Mutating a nanobody against an Enterococcus prophage endopeptidase tail family protein

The target is a prophage endopeptidase tail family protein from Enterococcus, possibly a single domain of it: MGFPISLQVGEPMLTIRNYEETQEELLTDYDQGSFYENWQMNETWEVGFVIRKTIRNSVVYDLVTYESSVIFQGQQFVIKEMQESAVGEAVYKKVVATHVYYTIQDGYQYNKITGRRTPMQLLMHILGTGDRGFTWQLSGGFPATDKENFGDANYLRLINEVLQDFRLVVVPD

The starting nanobody, numbered sequentially along the chain like the target, is: QVQLQESGGGLVQAGGSLRLSCAVSGITFLPNIMYWYRQAPGKQRELVAIIFGDGDAYYADSAKGRFTISRDNTKNTVYLQMDNLKPEDTAVYYCNAERGPGDYWGQGTQVTVSS

Modelled complex:
Amino acid sequence: MGFPISLQVGEPMLTIRNYEETQEELLTDYDQGSFYENWQMNETWEVGFVIRKTIRNSVVYDLVTYESSVIFQGQQFVIKEMQESAVGEAVYKKVVATHVYYTIQDGYQYNKITGRRTPMQLLMHILGTGDRGFTWQLSGGFPATDKENFGDANYLRLINEVLQDFRLVVVPD
Amino acid sequence: QVQLQESGGGLVQAGGSLRLSCAVSGITFLPNIMYWYRQAPGKQRELVAIIFGDGDAYYADSAKGRFTISRDNTKNTVYLQMDNLKPEDTAVYYCNAERGPGDYWGQGTQVTVSS
């Protein structure tokens, strides 16, 4: 049983980190009532918020940009959507950051394979022992099943096919 | 089932005033950030005013000094007081709210300013 779940959390503790991981600041000057967490198992996990530019927050405000990471409750979310707007003297950003696991969709496996395959063999086809900063471990033993033309899709789509075929779940580390 | 209902539009002579209301239903509390937009015939929809949960309000240059956005959290209602109206203010006015990932709009209310 799966539910679309949207959680509103007042006054959450957030950290912002640039892509190069050379700067990290406590993110305290965002509009706290605008914060939300949206988690849908095996589909998406994201956070969103609005931050206004102020005289005092320019360093933090500038860090809130594409590919920066928002750290929330020990979990890393990468900013994939950011819209800066102005109205009168107000300048603000609306931000949506995606859990780092779901950035795996940026990977693509062009090669197709056909034949009897275990989940281990299919994951090796997608990622090898790891790729794009991701590694994986498989718990449990599963018999092979027939696969035809497995490949030619982004990593997330291929991984989800394996999860469905073998009734597995992803546990992000 | 968040619903937004604008009211208070109509026909007014240049220099006159109107007060628009946006009643929000289907939620316990007004969203933290509320917006008023307008769209004149043949033009793109434009942001007119924004109000944040702390009551800070900001206005497009075309509205500054003439329009006032306010909110009444006990009535789940947002207002746009429009004074010294000009023919170029003629448009359909929309209120807008965002709640979580959701984006909600009213049906709009027509404001027509005659010279």

Every structure here is a model, and each gain or loss of binding is computed, not measured.

1. Phe52Tyr/Tyr58Phe, in the nanobody's CDR2, is predicted to impair binding severely. In the starting design, Phe52 rests against target Arg52, and Tyr58 lies against target Glu89 and Ala90. The mutations add a hydroxyl to one ring and remove it from the other, yet the variant cannot be placed reliably on the target. Either could be responsible, and the starting design remains the running best.

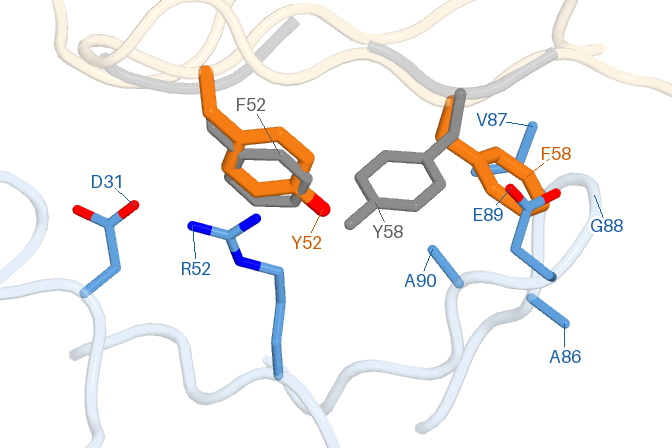
Phe52Tyr/Tyr58Phe is overlaid on the earlier design's pose near target Arg52, Glu89 and Ala90, with old side chains in gray, new ones in orange and target residues in blue. Here and below, any dashes link polar atoms that lie close in one sampled model; the text follows the consensus of the predictions, so the two can differ.

2. Phe52Asp/Tyr58His also brings a large predicted loss of binding, with no dependable model of the complex. Aspartate might seem a natural partner for target Arg52, but the nanobody's Asp54 and Asp56 already form salt bridges to it. Another acid may add little while giving up the phenyl ring's packing surface. The effect of histidine at 58 cannot be separated out here.

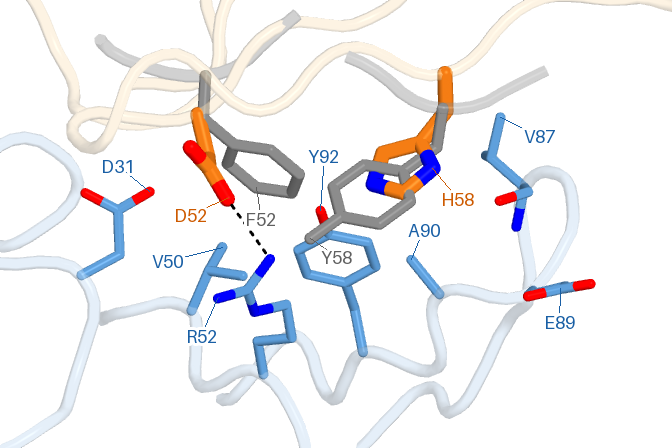
Phe52Asp/Tyr58His is shown with target Arg52, Val87, Glu89, Ala90 and Tyr92.

3. Glu98Arg, in CDR3, is predicted to impair binding sharply on its own. Glu98 lies along target Lys94 and forms a salt bridge with it, whereas the arginine variant has no trustworthy docked position. The likely cause is the charge reversal, which replaces an attraction with two positive groups side by side.

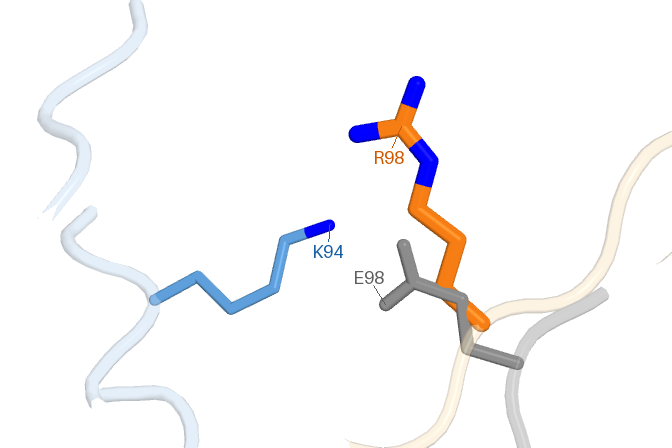
Glu98Arg is superimposed on the earlier design's pose beside target Lys94.

4. Tyr59Val, in CDR2, is predicted to improve binding. Tyrosine and valine both make the same hydrogen bond from their backbone to that of target Gly88, so the contacts do not explain the gain. Valine's preference for an extended backbone could help, though that is conjecture. This variant becomes the running best.

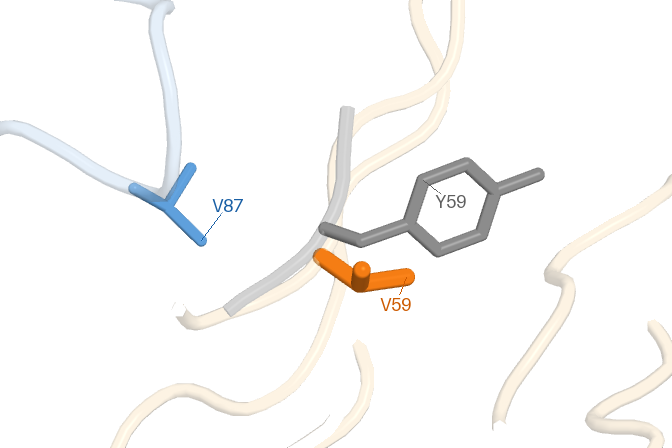
Tyr59Val is shown near target Val87.

5. With Ile33Ala/Glu98Pro, predicted binding falls far below the running best, and the binding mode becomes uncertain. Ile33, in CDR1, sits against target Asp31 and Val50, and alanine has much less surface to offer them. Proline at 98 cannot keep the salt bridge to target Lys94, and it also constrains the CDR3 backbone. Either loss could account for the result.

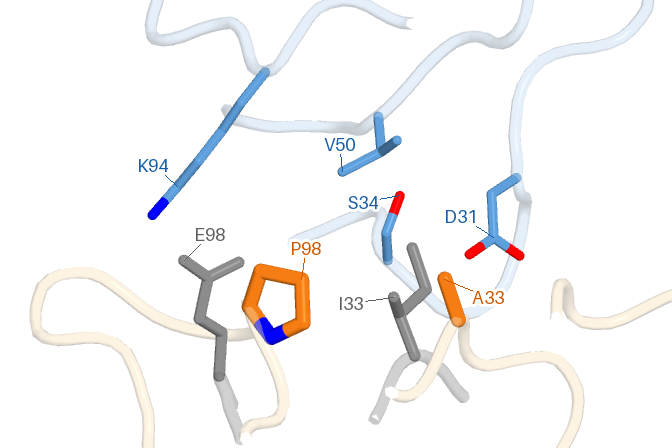
Ile33Ala/Glu98Pro is shown with target Asp31, Ser34, Val50 and Lys94.

6. Phe52Glu/Pro101Ile is predicted to impair binding greatly. In the running best, Phe52 contacts target Arg52 and Tyr92, while Pro101 in CDR3 nestles against target Tyr36 and Asn38. The variant yields no reliable complex. Glutamate puts a charge where a nonpolar ring was, and isoleucine frees a backbone that proline restrained, so both are plausible culprits.

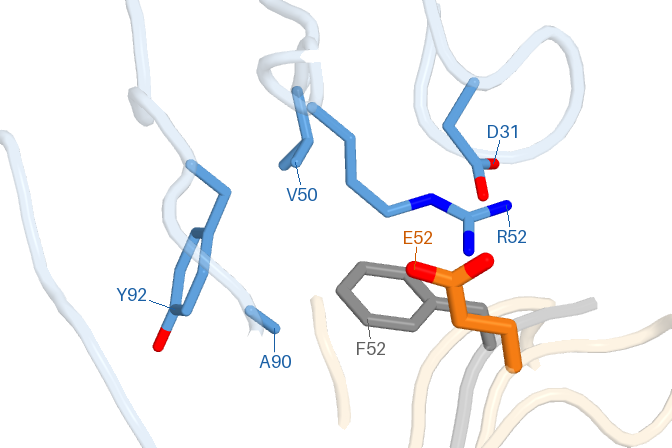
Phe52Glu, laid onto the earlier design's pose, is shown with target Val50, Arg52, Ala90 and Tyr92.

7. For Gly53Leu, in CDR2, the prediction is impaired binding. Glycine only grazes target Asp31, and leucine finds no consistent partner on the target. The nanobody's Asn32 gains a hydrogen bond to the backbone of target Gly33, but this is not enough to compensate. A bulky hydrophobic side chain probably suits this spot near an aspartate poorly.

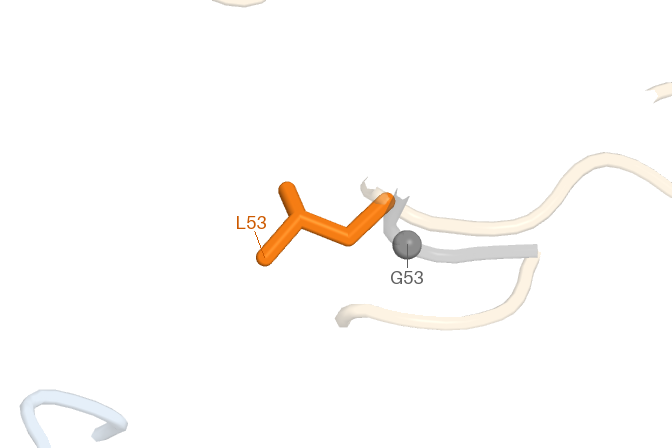
Gly53Leu is shown with no target residue close enough to draw.

8. Pro101Gln is predicted to impair binding. Glutamine keeps proline's contacts with target Tyr36 and Asn38 and adds hydrogen bonds to target Asn38 and Glu46, so the contacts alone would suggest the opposite. Proline may be valuable for holding CDR3 in shape. New hydrogen bonds can also be worth little when the same groups must first give up bonds to water.

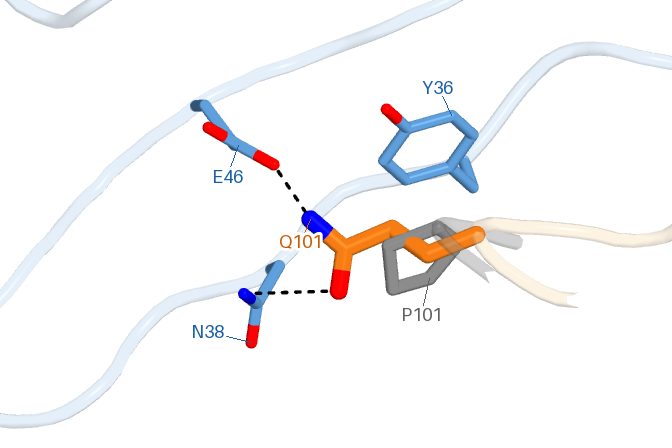
Pro101Gln is shown with target Tyr36, Asn38 and Glu46.

9. Tyr58His/Glu98Trp is predicted to improve binding. Trp98 gives up the salt bridge to target Lys94 but still lies against that residue, and it spreads across target Tyr36, Gly48, Phe49 and Val50. This largely nonpolar stretch of strand surface suits a broad indole ring. His58 keeps tyrosine's contacts with target Val87 and Ala90 and loses the one with Glu89. The wider packing makes tryptophan the likelier source of the gain, although neither mutation is tested alone. Both join Val59 in the running best.

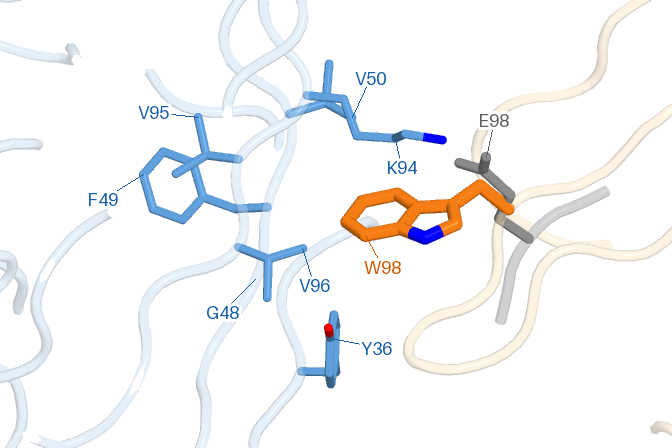
Glu98Trp is shown with target Tyr36, Gly48, Phe49, Val50, Lys94 and Val96.

10. A steep drop in binding is predicted for Asp56Asn/Pro101Arg, whose placement on the target is unresolved. Asparagine resembles Asp56 in shape but lacks the charge for its salt bridge to target Arg52. Arginine replaces the compact proline beside target Tyr36 and Asn38 with a long, flexible, charged chain. The damage cannot be assigned to either mutation.

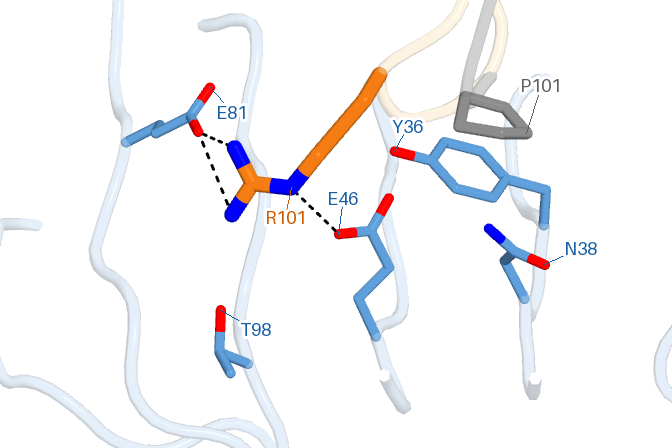
Pro101Arg is shown with target Tyr36, Asn38 and Glu46.

11. Phe52Tyr, this time alone, is predicted to impair binding severely. Phe52 lies against target Arg52 in the running best, and the added hydroxyl is enough to leave the complex without a credible model. The ring may occupy a space too tight, or too poor in hydrogen-bonding partners, for that group. This mutation could therefore explain variant 1, although the background differs.

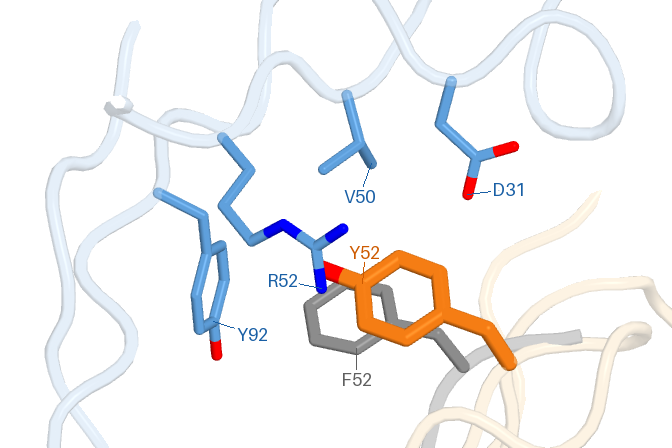
Phe52Tyr is shown with target Asp31, Val50, Arg52 and Tyr92.

12. Phe52Lys/Pro101Phe leaves predicted binding much weaker than in the running best, again with no settled binding mode. Lysine removes the ring next to target Arg52 and brings a like charge near it. Phenylalanine at 101 might in principle stack on target Tyr36, but it sacrifices proline's rigidity. Both positions have already proved sensitive to single mutations, so either may contribute.

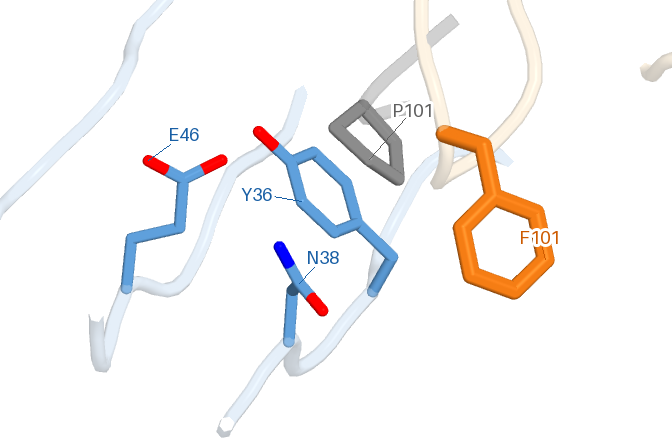
Pro101Phe is overlaid on the earlier design's pose near target Tyr36, Asn38 and Glu46.

13. Ile33Trp/Asp54Ser is predicted to impair binding heavily, and the variant cannot be docked with any certainty. Tryptophan may be too large for the place Ile33 fills against target Asp31 and Val50. Serine cannot reproduce the salt bridge from Asp54 to target Arg52. Their separate effects are unknown.

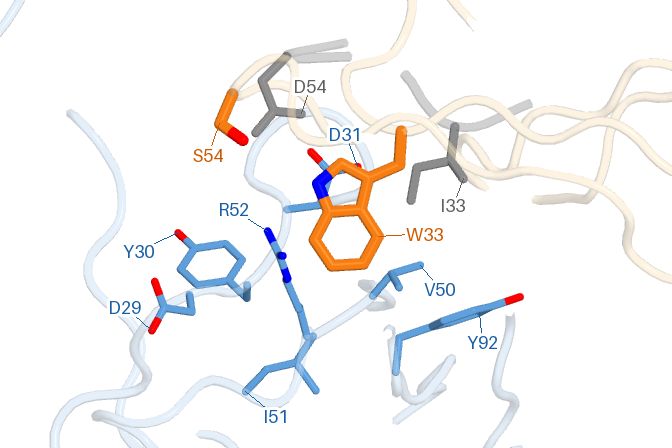
Ile33Trp/Asp54Ser is shown with target Asp31, Val50, Arg52 and Tyr92.

14. Gly53Ser/Arg99Lys gives a predicted improvement in binding. Neither original residue holds a lasting contact with the target in the running best. Ser53 now hydrogen bonds to target Asp31, through both its backbone and its side chain, while Lys99 in CDR3 just brushes target Gly33. Nearby, the nanobody's Ile33 picks up target Ser34, and its Phe52 gains contact with target Ala90 and Tyr92. Its Asn32, however, loses both the hydrogen bond to target Asp31 and the contact with Gly33. A small polar residue plausibly fits position 53 where leucine did not, but serine's share of the gain is not isolated. Both mutations enter the running best.

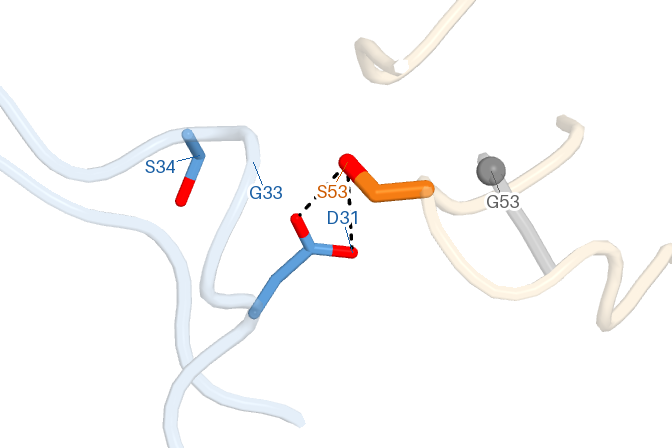
Gly53Ser is shown with target Asp31, Gly33 and Ser34.

15. Ser53Lys/Trp98Pro is predicted to impair binding drastically, and no convincing complex emerges. Lysine could in principle pair with target Asp31, but it may be too long to mimic serine's close hydrogen bonds. Proline cannot cover the surface that Trp98 spans, from target Tyr36 across Gly48, Phe49 and Val50 to Lys94 and Val96. Either change could be costly, and the running best stands.

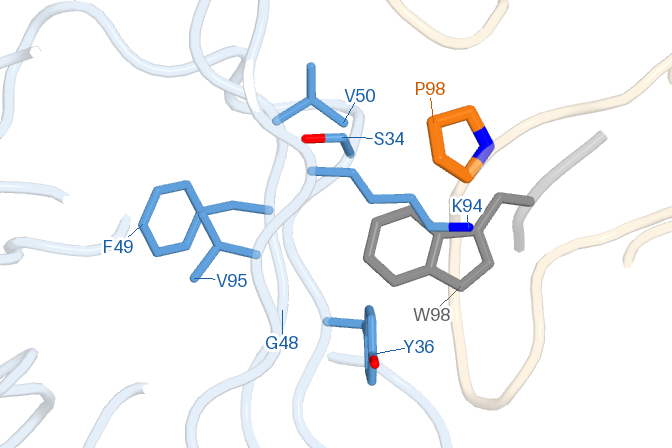
Trp98Pro is shown with target Tyr36, Gly48, Phe49, Val50 and Lys94.

The best design overall is variant 14, which carries Gly53Ser/Tyr58His/Tyr59Val/Glu98Trp/Arg99Lys. It is predicted to bind far better than the starting nanobody, and its interface is modelled with confidence.

Its sequence is: QVQLQESGGGLVQAGGSLRLSCAVSGITFLPNIMYWYRQAPGKQRELVAIIFSDGDAHVADSAKGRFTISRDNTKNTVYLQMDNLKPEDTAVYYCNAWKGPGDYWGQGTQVTVSS

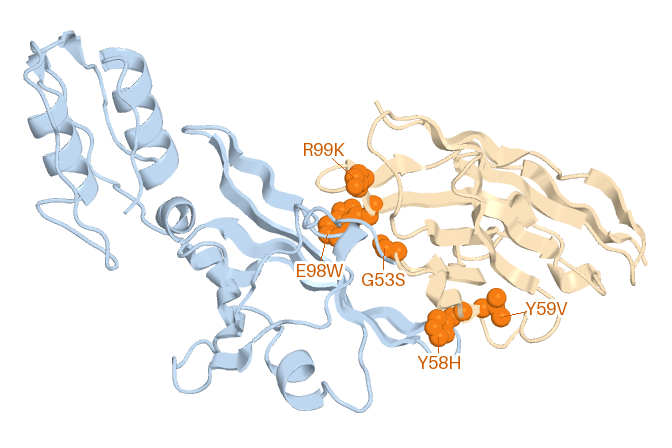
The whole final complex is shown with the target in pale blue, the nanobody in pale orange and the side chains that differ from the start as orange spheres.

Against this target, the predictions favor broad packing on the strands, flanked by well-placed polar contacts. In CDR3, they favor tryptophan at 98 to cover the surface around target Tyr36, Val50 and Lys94, and proline at 101 against target Tyr36 and Asn38. In CDR2, they favor phenylalanine at 52 against target Arg52, Ala90 and Tyr92, with aspartates at 54 and 56 pairing with that arginine. Position 53 appears to want a small hydrogen-bonding residue for target Asp31. Histidine serves at 58 beside target Val87 and Ala90, and valine is preferred to tyrosine at 59, where the backbone bonds to target Gly88.

The nanobody's Ile33 lies against target Asp31, Ser34 and Val50, while its Tyr35, Leu47 and Ile50 pack around target Tyr92, the latter two also reaching Val87. Those three are never varied, and the case for Ile33, Asp54, Asp56, His58, Trp98 and Ser53 rests on contacts and paired mutations.

Single mutations give the clearest predicted warnings: avoid tyrosine at 52, leucine at 53, arginine at 98 and glutamine at 101. Paired mutations also argue, less directly, against a charge at 52, proline at 98, a much smaller or larger residue at 33, and neutralizing either aspartate that faces target Arg52.